# Designing a minibinder for a STAS/SEC14 domain protein

The target is a STAS/SEC14 domain-containing protein from a Myxococcota bacterium, possibly just one domain of it.

Target sequence: MLNNYSIQVVENICVVRYHHKPTFSEVLSSINDASNMGEFNRRLWIYEDTADLQSDEIQKVASLCKAKWPVPSKVAIVTPNDHSFGLARMHDVYREQEGVETRVFRTEIEAIVWLSNDNSMRNP

The site combines a helix (E108, I109, E110, I112, V113), strand residues (Q8, V10, I13, V15, R17, I46) and loop residues (E11, T107, N117). The binder is a helical protein of 68 residues.

Starting design: MDSREAFEEALRELKELAEHIADDREKRALRKFLREQSRRIRREGSEEEAEEFRRIEAAVRFLLALRR

Here is the predicted structure of the unmutated complex.
Amino acid sequence: MLNNYSIQVVENICVVRYHHKPTFSEVLSSINDASNMGEFNRRLWIYEDTADLQSDEIQKVASLCKAKWPVPSKVAIVTPNDHSFGLARMHDVYREQEGVETRVFRTEIEAIVWLSNDNSMRNP
Amino acid sequence: MDSREAFEEALRELKELAEHIADDREKRALRKFLREQSRRIRREGSEEEAEEFRRIEAAVRFLLALRR
Repeated sequence: MLNNYSIQVVENICVVRYHHKPTFSEVLSSINDASNMGEFNRRLWIYEDTADLQSDEIQKVASLCKAKWPVPSKVAIVTPNDHSFGLARMHDVYREQEGVETRVFRTEIEAIVWLSNDNSMRNP
Repeated sequence: MDSREAFEEALRELKELAEHIADDREKRALRKFLREQSRRIRREGSEEEAEEFRRIEAAVRFLLALRR
């Protein structure tokens, strides 16, 4: 089955890559699929262009993410354009989750560096 | 300032190369560049620069694993 996104797990980081601007339905589908890959407290979401979500859709995405990943997490979002509108939309999606540290990057490398930042907690 | 600028330029070049990786030839060139810069920075860089480069190097290897 061909999807607008692919999901990989590398070094215990769940990576979702969108090949084109995703629809609301595709965002929900990708969250469900990513959650089915396992429990990952570090996740990377890579966009070419961010989804155009309305306020109620943003709330639904946030609620689903909270339901799927209720534990503290680091979430990196990559969008290569400098358009502040896109960054604001992505921040809205993730700002409502307590215990989730979310950051937006222009490049995959910077996001990966941040996600790989050694928090030196070997025991939870 | 000149040393720091050279280090920052090397990091920018590494990030740009990694972001545009498309085939095995480019992956090999990137690995070679990584080795050359790692050796230079370990010899000539500050402790802070060496640590920062090591983190970038690990992230590039992560990216290469994503794009196998």

All structures and outcomes here are inferred by computer prediction, not measured. Each trial changes the binder and is compared with the running best, initially the starting design.

## Trial 1: E to D at position 19

What does a shorter acid do in helix 1?

Result: The calculation shows no real preference. Binder E19 only grazes target T107, and D19 rests against it without a clear benefit. The starting design stays.

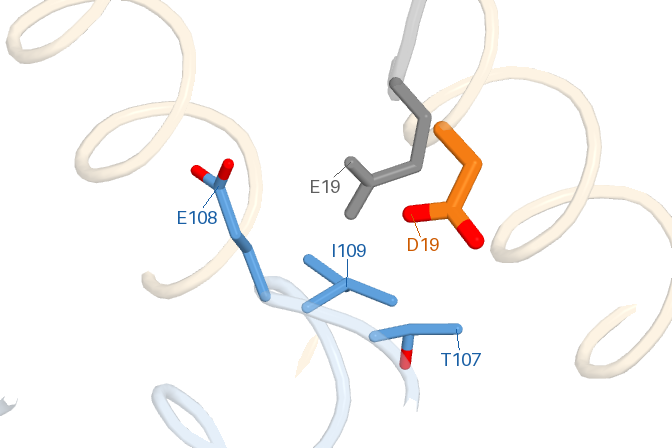
E to D at position 19 near target T107, E108 and I109, with the old side chain gray, the new one orange and target residues blue. The close-ups each come from a single predicted structure, whose polar contacts are dashed; some don't hold up in repeat predictions, and the text doesn't count them.

## Trial 2: V to W at position 60, F to L at position 62

How does helix 3 take one larger and one smaller side chain?

Result: The pair is disfavored and dropped. Binder V60 lies against target I109, while F62 covers target V10, E11, I13, V15 and I112. The variant has no reliable predicted placement. Crowding at 60 or lost coverage at 62 could be responsible.

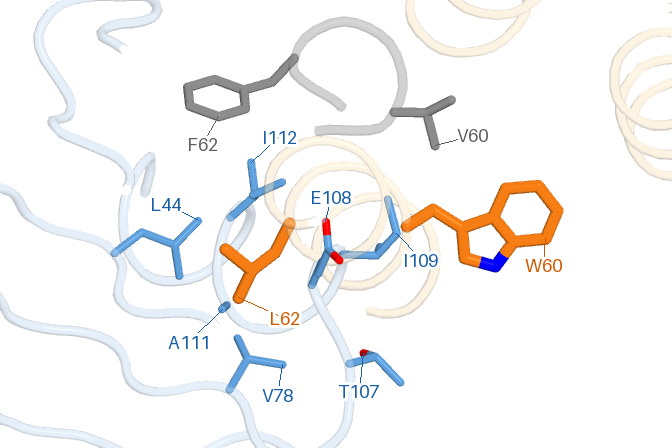
V to W at position 60 and F to L at position 62, overlaid on the earlier pose near target E108, I109 and I112.

## Trial 3: E to F at position 19, F to Y at position 62

What follows from a new ring and an added hydroxyl?

Result: The calculation strongly disfavors this combination, which is discarded. The changes affect the binder's light touch on target T107 and its broad contact around target V10 and I112. Without a dependable model of the complex, neither can be singled out.

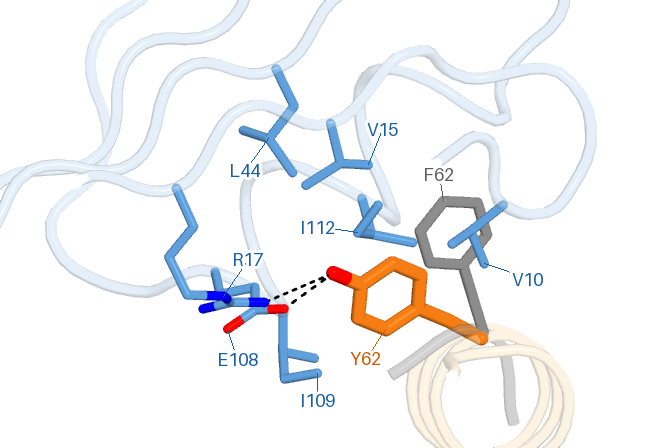
F to Y at position 62, with target V10, V15 and I112.

## Trial 4: A to Y at position 59

What happens when this helix 3 methyl group becomes a ring?

Result: Tyrosine is heavily disfavored, so alanine stays. Binder A59 sits against target I112 and V113, whereas the Y59 variant cannot be placed with confidence. The helices probably approach too closely here to admit a ring.

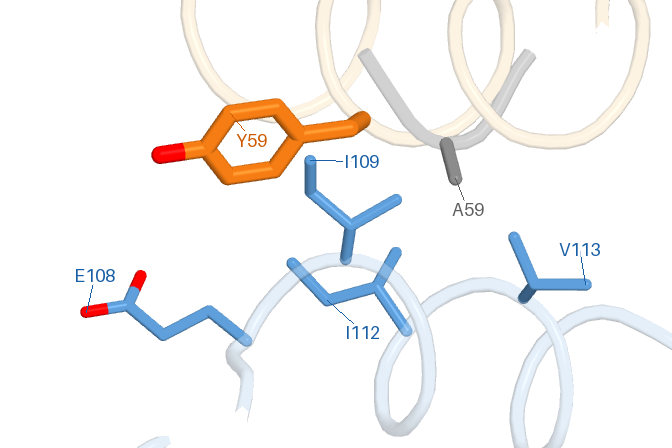
A to Y at position 59, with target I112 and V113.

## Trial 5: E to V at position 19, A to W at position 59

How do two greasier side chains fare?

Result: They are disfavored by a wide margin and are not kept. No trustworthy arrangement emerges. Trial 4 suggests that binder W59 crowds target I112 and V113, though V19 may also contribute.

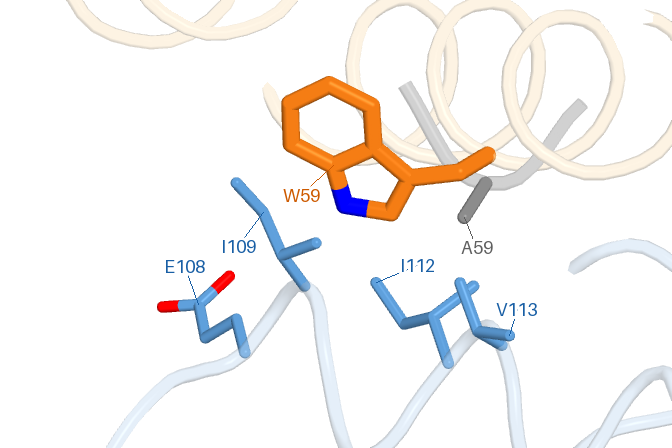
A to W at position 59, with target I112 and V113.

## Trial 6: I to Y at position 56

What does a ring do one turn earlier in helix 3?

Result: The calculation strongly favors it, making this the running best. Binder I56 meets target V113, while Y56 spans both V113 and I109. The broad ring plausibly buries more of this hydrophobic surface, even though binder L63 loses touch with target I109.

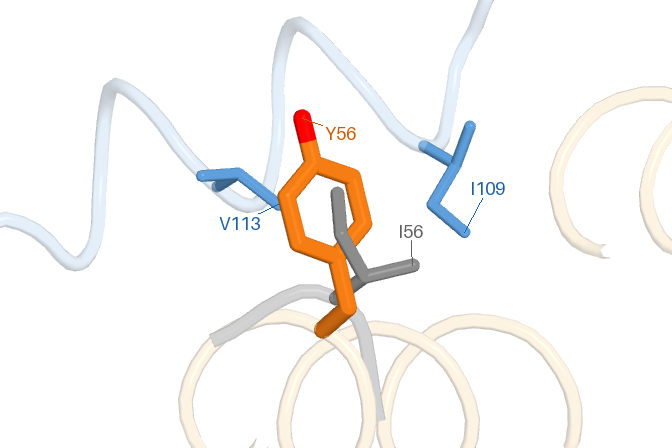
I to Y at position 56, with target I109 and V113.

## Trial 7: R to Y at position 67

What if a neutral ring replaces the charge near the end of helix 3?

Result: This change is favored and joins Y56 in the running best. Binder R67 forms a salt bridge with target E108 but sits near the positive target R17. Y67 hydrogen-bonds to both and lies against both, probably relieving repulsion while keeping polar partners. Elsewhere, binder A18 and L63 gain contact with target I109, and binder E19 leaves target T107.

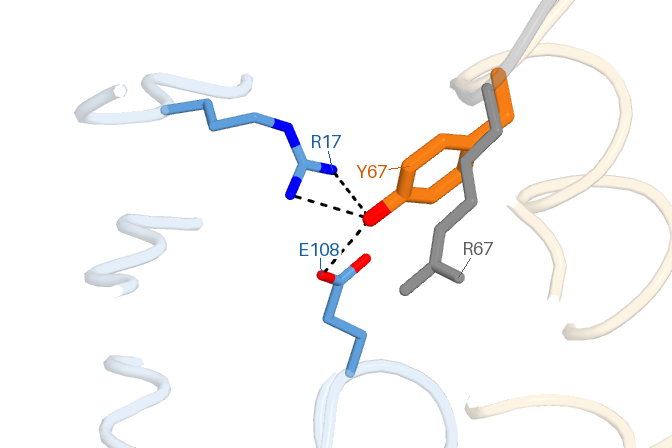
R to Y at position 67, with target R17 and E108.

## Trial 8: E to T at position 26, A to K at position 65

What comes of removing an acid from helix 2 and adding a base to helix 3?

Result: The calculation favors the pair, and both enter the running best. Binder A65 scarcely reaches target V10. K65 lies along target V10 and E11 and forms a salt bridge with E11. Binder position 26 has no steady target contact before or after. The lysine is the likelier explanation, but it is not tested alone.

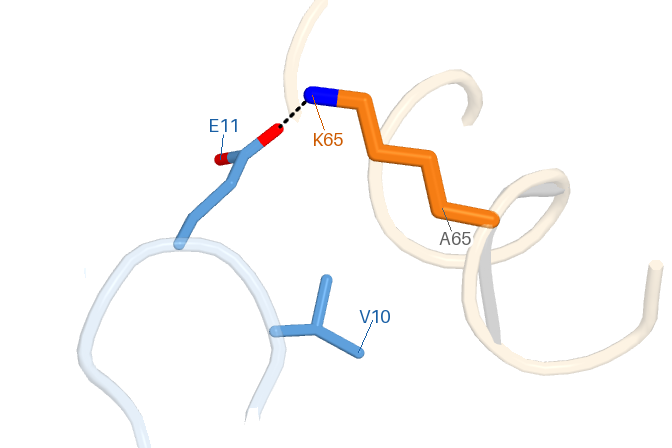
A to K at position 65, with target V10 and E11.

## Trial 9: K to V at position 15, L to K at position 63

What happens when a positive charge moves from helix 1 to helix 3?

Result: The exchange is disfavored and set aside. Binder V15 touches target T107 and I109 but gives up K15's salt bridge to target E110. Binder K63 keeps contact with target I109 and pairs with E108, but loses L63's contact with I112. Binder K65 and Y67 also lose packing against target E11 and E108, respectively. These losses apparently outweigh the new contacts, including a hydrogen bond from binder E19 to the backbone of target E108.

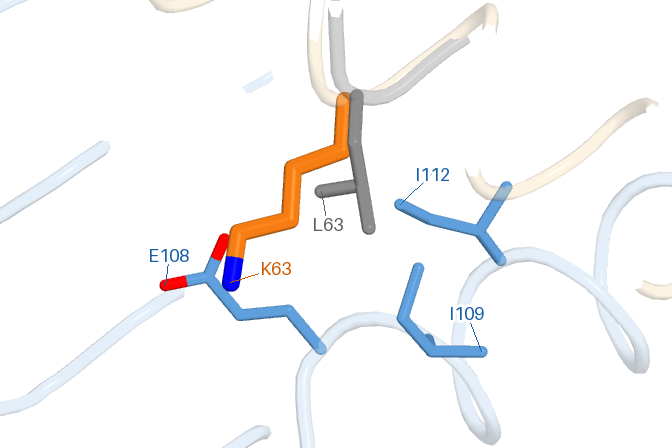
L to K at position 63, with target E108, I109 and I112.

## Trial 10: A to F at position 59

How does a ring without a hydroxyl fare here?

Result: Phenylalanine is sharply disfavored, and A59 remains. Its close contact with target I112 gives way to a complex too uncertain to interpret. Since tyrosine behaves similarly, size is a likelier obstacle than polarity.

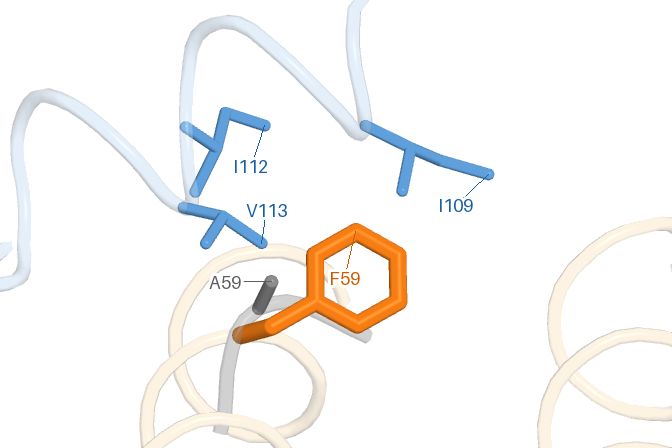
A to F at position 59, with target I109, I112 and V113.

## Trial 11: L to M at position 63

What does a flexible, unbranched side chain do here?

Result: Methionine is neither favored nor disfavored, so leucine stays. Both binder residues nestle against target I109 and I112, suggesting that hydrophobic character matters more than exact shape.

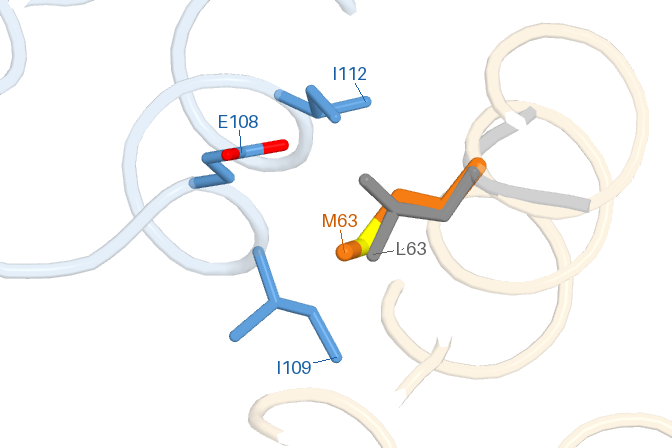
L to M at position 63, with target E108, I109 and I112.

## Trial 12: A to Y at position 18, F to L at position 62

What if helix 1 gains a ring while helix 3 loses one?

Result: The calculation heavily disfavors the pair, and neither is kept. Binder A18 touches target I109, whereas Y18 lies against target E108 and hydrogen-bonds to it. Binder L62 retains target V10, E11 and I112 but misses I13 and V15, which F62 reaches. Binder L66 also loses its backbone hydrogen bond to target Q8. Poorer coverage of the strands may matter, although Y18 could share the blame.

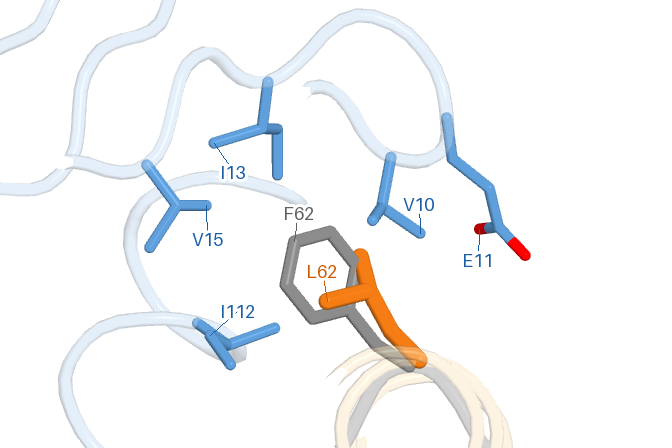
F to L at position 62, with target V10, E11, I13, V15 and I112.

## Trial 13: R to K at position 55, A to L at position 59

How do a different base and a medium-sized hydrophobe fare in helix 3?

Result: Together they are strongly disfavored and are dropped. Binder R55 only brushes target V113 and N117, while A59 presses on target I112. The variant finds no convincing position. Crowding by L59 fits every other enlargement at 59, but K55 is not ruled out.

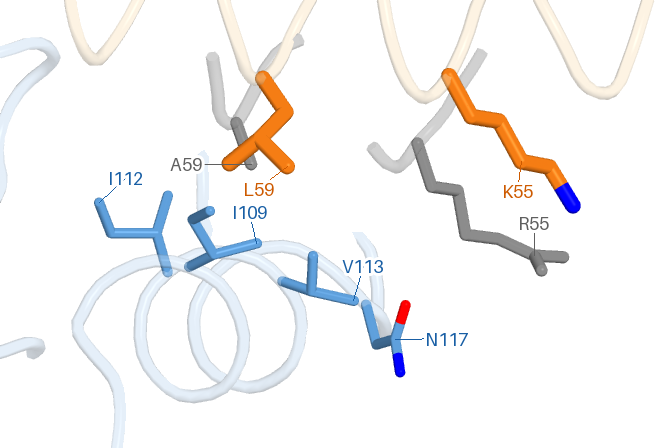
R to K at position 55 and A to L at position 59, with target I112, V113 and N117.

## Trial 14: Y to R at position 67

What does the original arginine do in the present design?

Result: The reversal is disfavored by a large margin, so Y67 stays. Binder R67 regains the salt bridge to target E108 but again sits near target R17. The ring's packing and its hydrogen bond to R17 disappear, as does binder A18's contact with target I109. A neutral partner seems to suit this oppositely charged pair better.

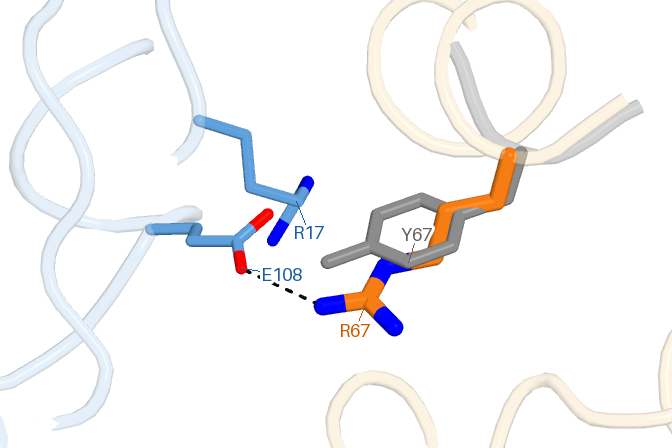
Y to R at position 67, with target R17 and E108.

## Trial 15: Y to I at position 56, Y to K at position 67

What follows from replacing both tyrosines?

Result: The calculation strongly disfavors this, and both are retained. In the running best, binder Y56 covers target I109, E110 and V113 and hydrogen-bonds to E110, while I56 only skims I109 and V113. Binder K67 loses Y67's bonds and brings a positive charge near target R17. Both changes plausibly contribute.

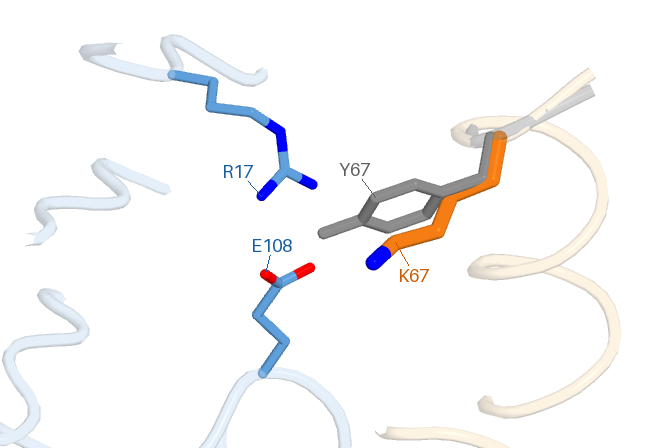
Y to K at position 67, with target R17 and E108.

## Trial 16: L to A at position 66

What does trimming this helix 3 side chain do?

Result: The calculation is essentially indifferent, and L66 stays. Binder A66 gives up leucine's packing on target Q8 and V15 but preserves the backbone hydrogen bond to Q8. That packing appears dispensable.

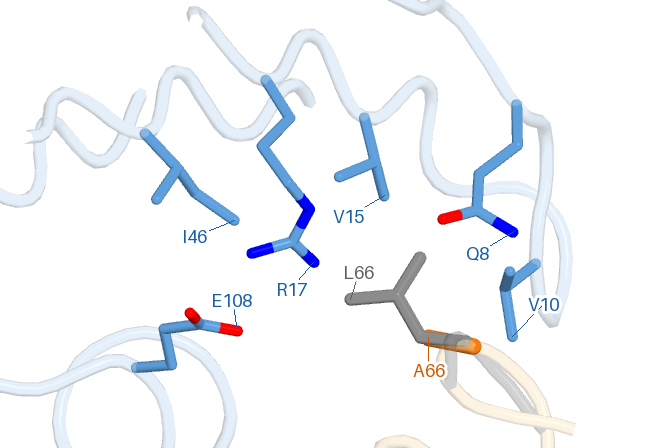
L to A at position 66, with target Q8, V10 and V15.

## Trial 17: F to Y at position 62

What does the added hydroxyl do by itself?

Result: Neither ring is clearly favored, so F62 remains. Binder Y62 keeps contact with target V10, E11, I13 and I112, losing V15 but hydrogen-bonding to the backbone of V10. This casts suspicion on F19 in trial 3, although the surrounding design differs.

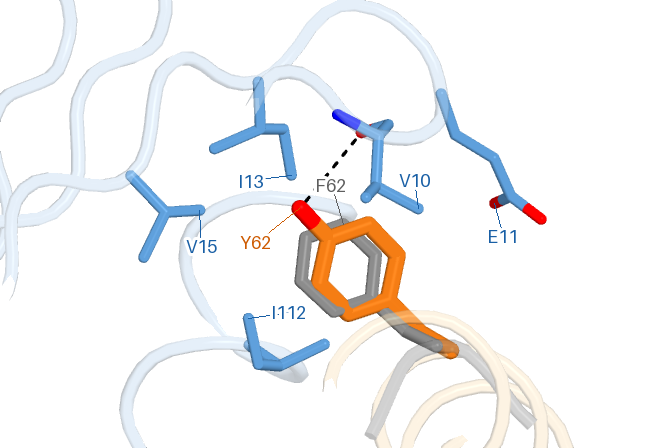
F to Y at position 62, with target V10, E11, I13, V15 and I112.

## The final design

The overall best comes from trial 8. It carries I to Y at position 56, R to Y at position 67, E to T at position 26 and A to K at position 65. The calculation strongly favors it over the start and predicts its interface with confidence.

Final sequence: MDSREAFEEALRELKELAEHIADDRTKRALRKFLREQSRRIRREGSEEEAEEFRRYEAAVRFLLKLYR

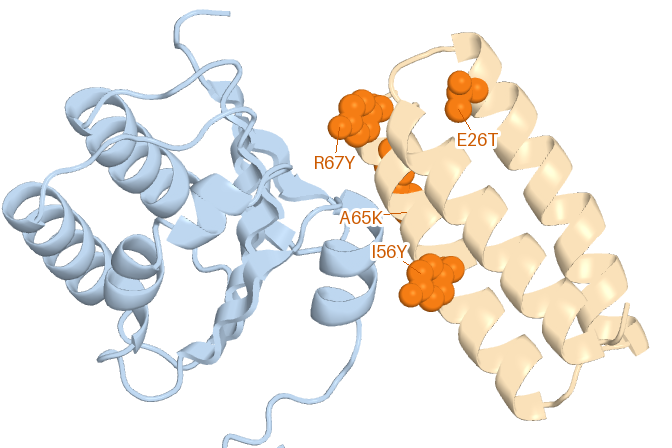
The final complex, with the target pale blue, the binder pale orange and side chains that differ from the start as orange spheres.

## What this target wants from a binder

The predictions favor an interface carried mainly by binder helix 3. Against the target helix, they favor tyrosine at 56 over I109 and V113, a small alanine at 59 beside I112, and a hydrophobic leucine or methionine at 63. An aromatic ring at 62, either phenylalanine or tyrosine, links the target's strands to its helix. At 66, the side chain seems to matter little.

Around this core, the predictions favor tyrosine at 67, which bonds to both target R17 and E108. Binder K65 and K15 complement target E11 and E110, though neither is tested alone.

The clearest things to avoid are bulk at 59 and a positive charge at 67. Leucine at 62 and lysine at 63 also call for caution, but are disfavored only in combination with other changes.